User: The target is a DUF1934 domain-containing protein from Eubacteriales.

Target sequence: MTKDVLISISGLQFEINEDEAIEVISVGDYHYRNEKHYILYEDVVPDENGKDELTKNMIKVGNNIVEITKKGANNVHMVFELGKKNMTLYNTPIGALMIGLNTTSLVVKESEEELLINIEYSLDINYSHVSDCAITIKVKNR

Starting minibinder sequence: NNSPEEEEFRAEFLYIAEKLIEYIGDDDLRERLRRLDRNDLEAVERLLRIVLHLVIFGMRRRQ

Predicted starting complex, target first:
Amino acid sequence: MTKDVLISISGLQFEINEDEAIEVISVGDYHYRNEKHYILYEDVVPDENGKDELTKNMIKVGNNIVEITKKGANNVHMVFELGKKNMTLYNTPIGALMIGLNTTSLVVKESEEELLINIEYSLDINYSHVSDCAITIKVKNR
Amino acid sequence: NNSPEEEEFRAEFLYIAEKLIEYIGDDDLRERLRRLDRNDLEAVERLLRIVLHLVIFGMRRRQ
């Protein structure tokens, strides 16, 4: 894996219709240290006045665990740990949301040129079940 | 449905989704989500899932 990477994040449950996939693509930095993958990228989201705010994100991939940290206008530390339910507080401009992540599948495929991460989980918000979700994170050399 | 608890939870989720739509960076997707039928319960659940995931995971930069 090179330092400069492309990050693609997509989820099957995000299709508004059957033929449309929602995909988020970012440019970022890749590091491998202590048997863990670190992916750093930024995105820009509008604040309540429509002004763009920078958010810094980190995806940390370990053994049967993926952590996503977002810092900026929104702050969250999401933990996808295989076979466990993790609760986290997600601070948004409209208040804090209690997020529950019950990870049911976590598959990481690594090659010299690509890191592919598939996560299946049950999502709770404020202690109520919302949906069963799946996301795919693809990290490719740039 | 007719359960007071279910209606209260659904209204809370819809309120959350309506407020968070404005923080989606992709203009076209934001407008498509604004147009989802709020009277269709399946569409409301989809709206909430899509909006929250996009806010959490971000959107591709355009500019």

Every structure and outcome here is predicted, and none comes from a measurement. Would R61F make the binder better?

Model: Probably not; predicted binding looks unchanged. R61, in the binder's C-terminal loop, lies against target V44 and hydrogen-bonds to its backbone. Phenylalanine cannot make that side-chain bond and finds no lasting partner, which suggests that the arginine contributes little here. The starting sequence remains the baseline.

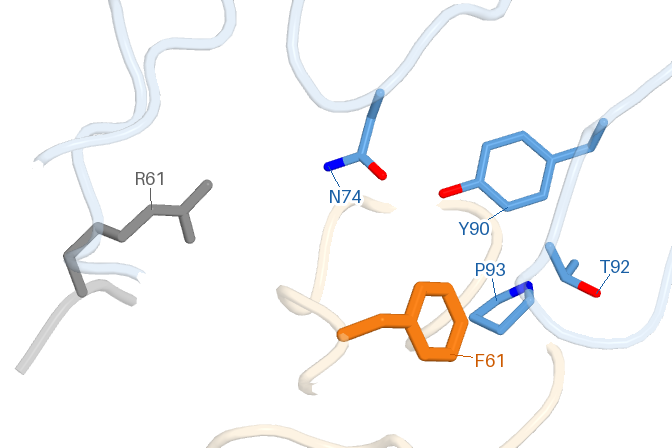
R61F, with the old binder overlaid on the new pose, the old side chain in gray, the new one in orange and target N74, Y90, T92 and P93 in blue. Throughout, dashed lines are the polar contacts of just the one model drawn; only those that persist from model to model count as bonds in the text.

User: Imagine a design that differs from the baseline only by D28R/E45K. How would its affinity compare?

Model: Its predicted affinity is higher, and it becomes the baseline. In helix 3, K45 reaches target V130, whereas the glutamate has no stable partner. Position 28, in helix 2, stays unengaged either way. Binder Y23 gains hydrogen bonds to target N74 and the P46 backbone, and binder R49 to target Q13. Added positive charge may suit this acidic target, but neither substitution can be credited alone.

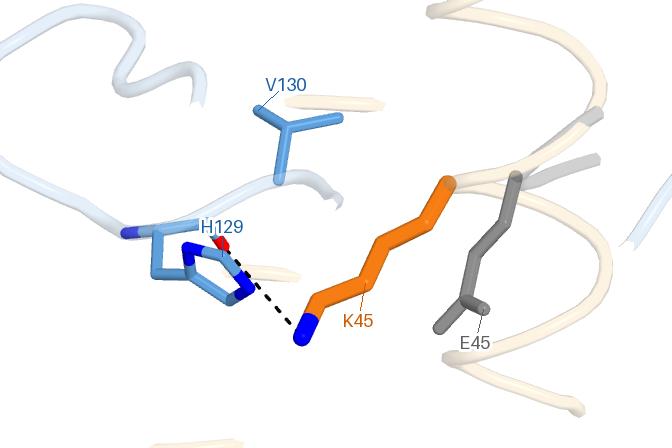
E45K beside target H129 and V130.

User: Does H53W improve binding, or is it a liability?

Model: Neither; it is predicted to be neutral. H53, in helix 3, hydrogen-bonds to target Y121 and touches C133. The larger tryptophan instead spreads over target I9 through L12, I22 and I135. The binder repositions, and its Y23 leaves target P46, so gains and losses may cancel. The baseline keeps histidine.

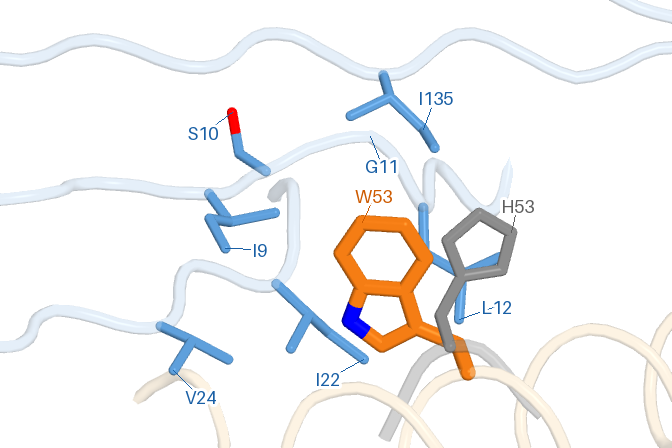
H53W with target I9, S10, G11, L12, I22, V24 and I135.

User: Verdict on E12Q?

Model: Neutral in the predictions, so E12 stays. Both glutamate and glutamine at this helix 1 position hydrogen-bond to target N126, so the contact apparently does not need a charge.

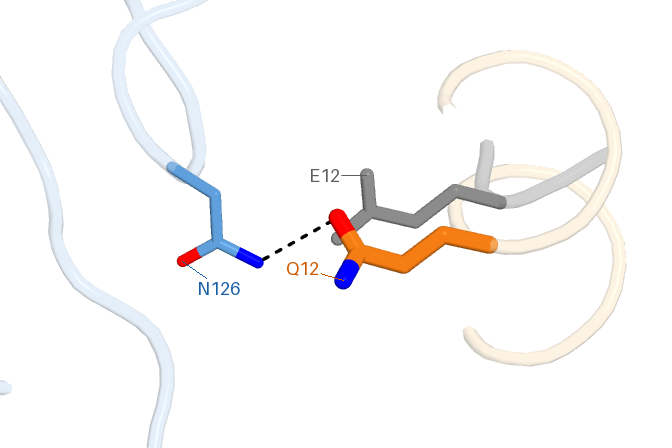
E12Q beside target N126.

User: How does R49A/I56L affect recognition of the target?

Model: Recognition is predicted to improve, and both helix 3 substitutions enter the baseline. R49 hydrogen-bonds to target Q13 and S131 and forms a salt bridge with E15, while alanine only grazes that area. L56 retains the isoleucine's contacts with target K70, M78 and Y90 and adds V76 and I99. Binder L48 and L52 also gain hydrophobic contacts. Better nonpolar packing may outweigh the lost polar bonds, though each substitution's share is unknown.

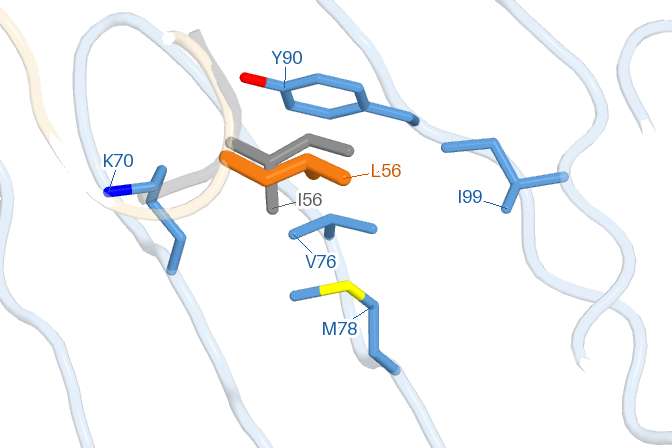
I56L among target K70, V76, M78, Y90 and I99.

User: Would A49S/R62K be a step backward?

Model: No, the prediction is closer to standing still. Serine keeps position 49 small and adds a hydrogen bond to target S131, without evident benefit. At loop position 62, neither arginine nor lysine holds on to the target. The baseline is unchanged.

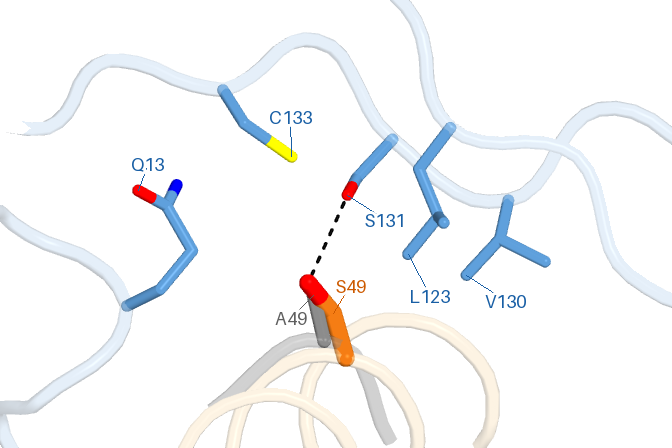
A49S near target Q13, L123, V130, S131 and C133.

User: Would L52M make the binder better?

Model: Probably, yes; computed binding improves, and M52 is carried forward. This helix 3 leucine sits against target Y90, I99, L123 and I125, and methionine trades I99 for L97. Nearby, binder I50 gains target F14 and binder F57 gains target F80, although H53 loses its hydrogen bond to target Y121. A flexible, unbranched side chain may let the helix settle more comfortably on these hydrophobic strands.

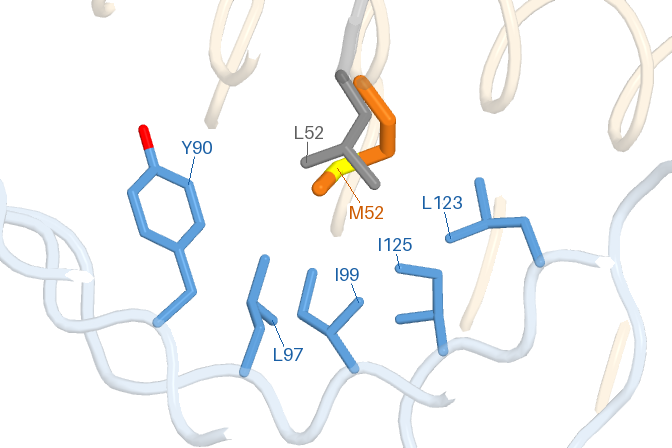
L52M among target Y90, L97, I99, L123 and I125.

User: Suppose A49Y is the only change to the baseline. How would affinity compare?

Model: Modelled affinity is lower, so A49 stays. Alanine now rests against target F14. Tyrosine reaches target L12, Q13, I22 and C133 and hydrogen-bonds to the L12 backbone, but binder I50 loses target F14 and binder M52 loses target L123. The ring seems to make its contacts at its neighbours' expense.

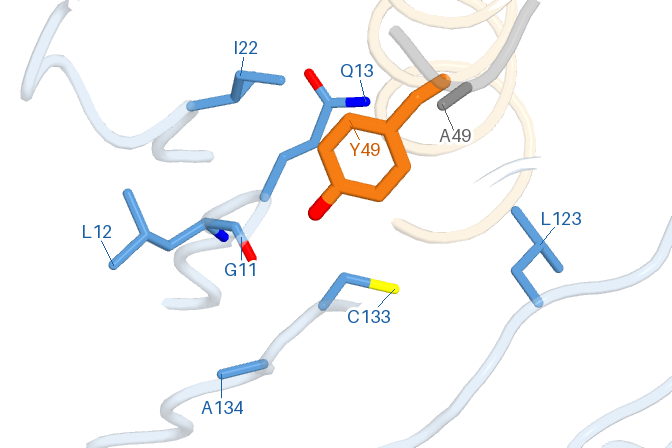
A49Y with target L12, Q13, I22, L123 and C133.

User: Does I16P/R60V help binding, or is it a liability?

Model: It is predicted to be a severe liability, and the baseline holds. In helix 1, binder I16 touches target L97, whereas proline meets I94. In the loop, V60 keeps the arginine's contact with target V44 and adds V45. The binder moves, and its Y23 loses its hydrogen bonds to the target. Proline lacks the backbone NH that a helix needs, making it the likelier cause, but this design does not separate the substitutions.

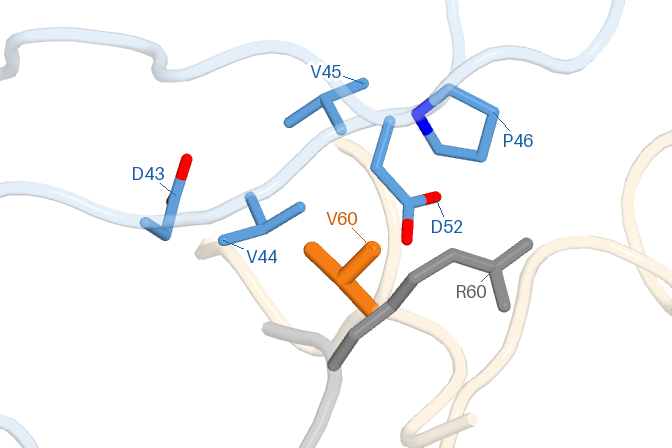
R60V near target D43, V44, V45, P46 and D52.

User: What is the verdict on M59I?

Model: Neutral, by prediction. M59, in the binder's loop, only brushes target D43, while isoleucine leans on target V24. That hydrophobic contact is apparently too minor to matter, and the baseline keeps methionine.

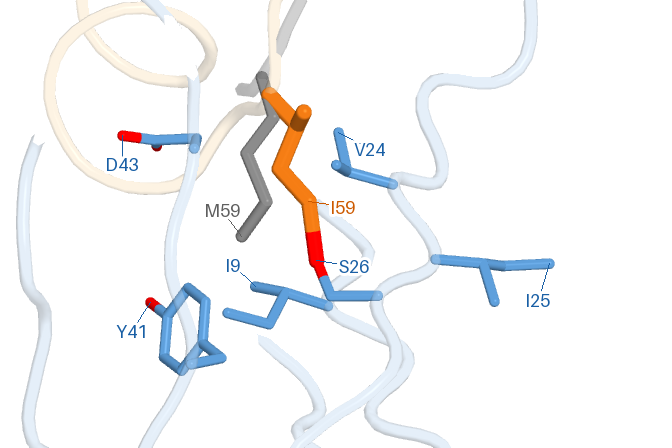
M59I near target I9, V24, Y41 and D43.

User: Help me understand the effect of R46K/L56A on recognition.

Model: Recognition is expected to suffer, so neither substitution is kept. In helix 3, R46 touches the target's I16, while lysine has no lasting partner. A56 still meets target Y90 and gains a backbone hydrogen bond to it, but no longer reaches M78. The binder also shifts, separating its I50 from target F14. An underfilled hydrophobic site at 56 is a plausible cause, although R46K may contribute.

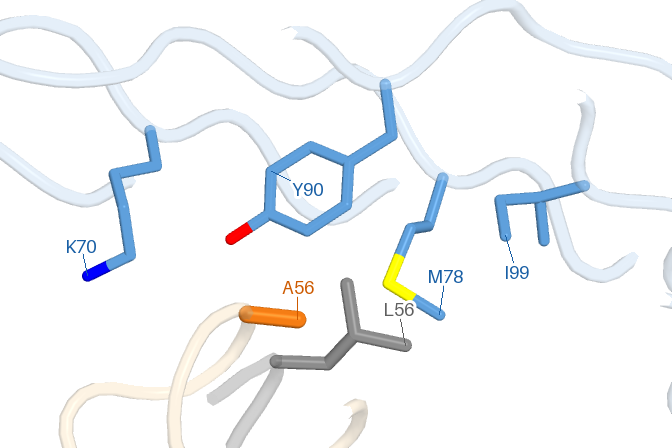
L56A with target K70, M78, Y90 and I99.

User: Would I16W/R60L set the binder back?

Model: No, predicted binding stays level, and the baseline stands. W16 preserves the isoleucine's contact with target L97 and adds G95, so there appears to be room for a large ring. L60 only skims target V44 and V45, where arginine rests against V44. Small opposing effects could be hidden in the pair.

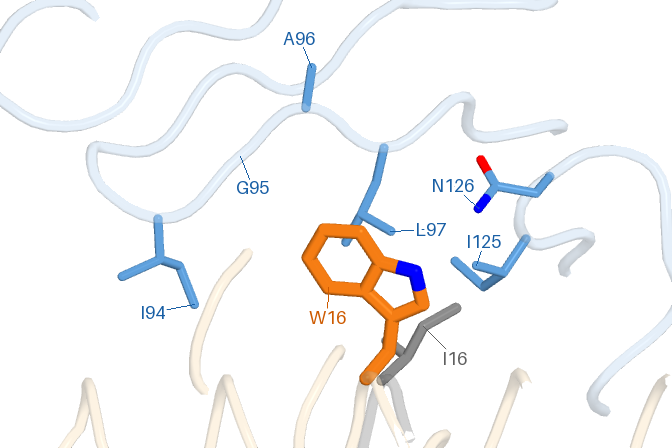
I16W beside target I94, G95, A96, L97, I125 and N126.

User: Would R61F make the current baseline better?

Model: Probably, yes; this design is predicted to bind better and becomes the baseline. In this background R61 has no stable partner, while F61 lies against target E20 and I22. The binder repositions, and its H53 regains target Y121 and C133, though its Y23 leaves target P46. The same substitution is neutral in the starting sequence, so the intervening changes seem to give the ring access to a useful surface.

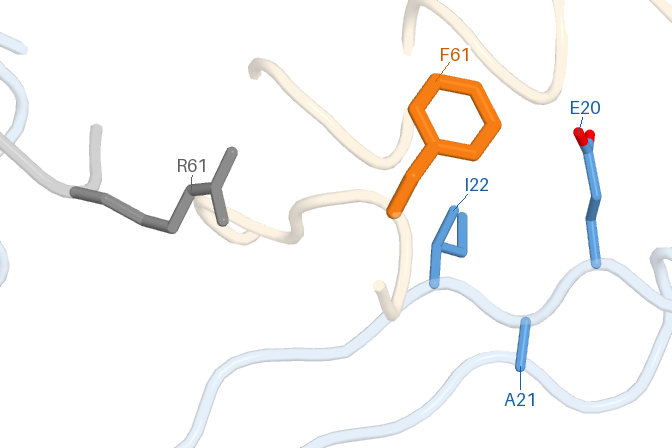
R61F beside target E20, A21 and I22, with the old binder overlaid on the new pose.

User: Picture the baseline with only M52F changed. How would its affinity compare?

Model: Predicted affinity is lower, so M52 stays. Phenylalanine keeps target L123 and I125 and exchanges L97 for Y90 and I99, much like the earlier leucine. Meanwhile, binder I50 and H53 both lose target F14. The rigid ring may fit less readily than methionine, which suggests that shape matters here as well as hydrophobicity.

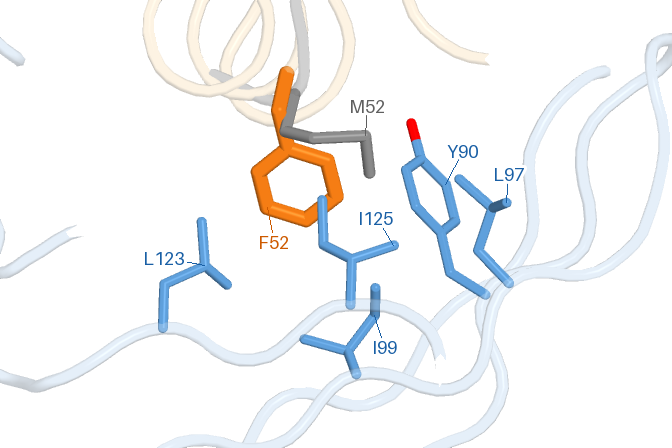
M52F among target Y90, L97, I99, L123 and I125.

User: Is R32M/R62K an improvement or a liability?

Model: Neither; computed binding is about the same. In helix 2, M32 still touches target E20 but loses the arginine's salt bridge to it. K62 preserves the backbone hydrogen bond to target A21 and the salt bridge to E23 that R62 now makes, and adds a bridge to target E15. The lost and gained charge pairs may offset each other. The baseline is unchanged.

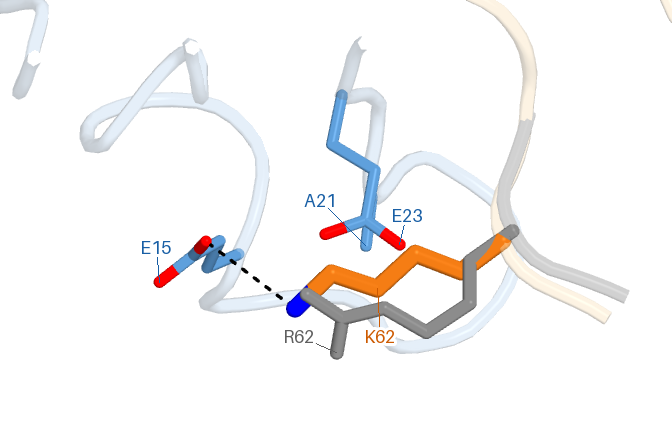
R62K with target E15, A21 and E23.

User: Your verdict on F9H/R60I?

Model: The predicted effect is neutral, and neither is adopted. In helix 1, H9 keeps the phenylalanine's contact with target S128 and adds a hydrogen bond. I60 loses the arginine's bond to the target V44 backbone but still pairs with target E23, backbone to backbone. That pairing needs no particular side chain, which may explain the tolerance.

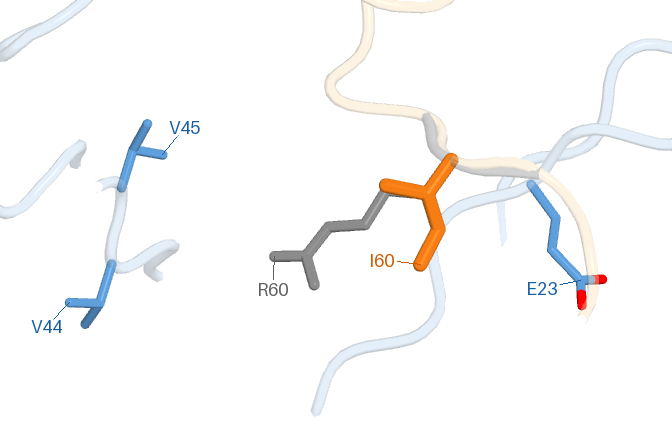
R60I near target E23, V44 and V45.

User: What does L48F/H53V do to recognition of the target?

Model: Predicted recognition suffers greatly, and the baseline stays. In helix 3, F48 touches target I125 and V130 just as leucine does. H53 contacts target F14, I22 and C133 and hydrogen-bonds to Y121, whereas valine scarcely reaches I9, Y121 and I135. The binder shifts, and its R32 loses the salt bridge to target E20. Since tryptophan is tolerated at 53 in an earlier design, valine may simply be too short, though added bulk at 48 could share the blame.

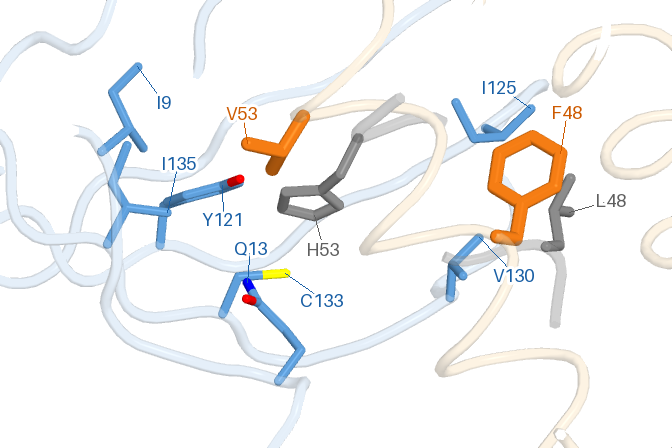
L48F/H53V with target I9, Q13, Y121, I125, V130, C133 and I135.

User: Would Y23E be a step backward?

Model: No, modelled binding holds about steady, and the baseline keeps tyrosine. Both side chains at this helix 1 position lie against target P93, and binder Y15 picks up target I94 in the variant. The aromatic ring appears dispensable in this pose.

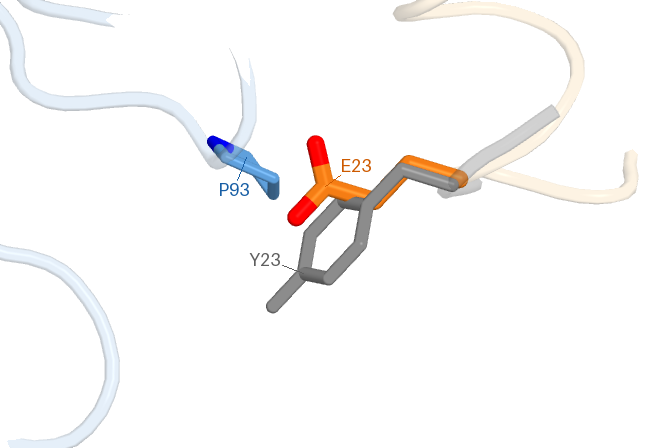
Y23E beside target P93.

User: Which design is best overall?

Model: The one carrying D28R/E45K/R49A/L52M/I56L/R61F. It is predicted to bind far better than the start, and its interface is modelled with confidence.

Final sequence: NNSPEEEEFRAEFLYIAEKLIEYIGDDRLRERLRRLDRNDLEAVKRLLAIVMHLVLFGMRFRQ

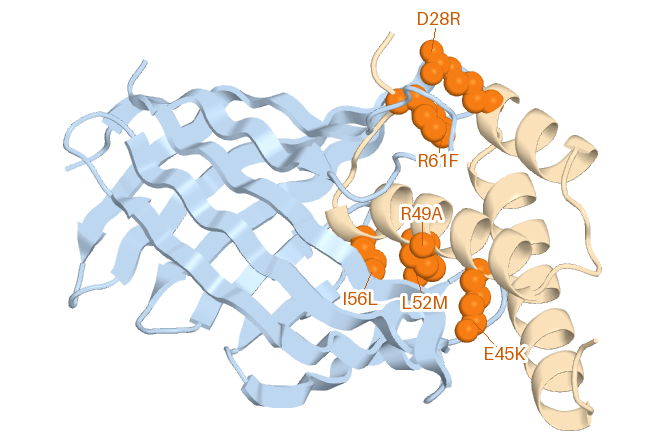
The whole final complex, with the target in pale blue, the binder in pale orange and the side chains that differ from the start as orange spheres.

User: What does this target want from a binder?

Model: The predictions favor a largely hydrophobic helix 3 fitted against the target's strands. At binder position 52 they prefer methionine to leucine or phenylalanine, facing target L97, L123 and I125. They favor a small residue at 49 together with leucine at 56, which meets target M78 and Y90. Position 53 appears to need the reach of histidine or tryptophan. Binder F57 lies among target I68, M78, F80, Y121 and I135, and binder L48, I50, L54 and V55 extend the interface, although no design isolates their roles.

Helix 1 covers target T92 to L97 and N126 to V130, and looks more permissive at positions 9, 12, 16 and 23. In the binder's loop, phenylalanine is favored at 61 once it can reach target E20 and I22, while positions 60 and 62 bond through their backbones and accept other side chains. Arginine at 28 and lysine at 45 are favored as a pair over the acidic originals.

The predictions argue against tyrosine at 49 and phenylalanine at 52. With less certainty, because the evidence comes from paired substitutions, they also argue against proline within helix 1 and against shortening the side chains at 53 or 56.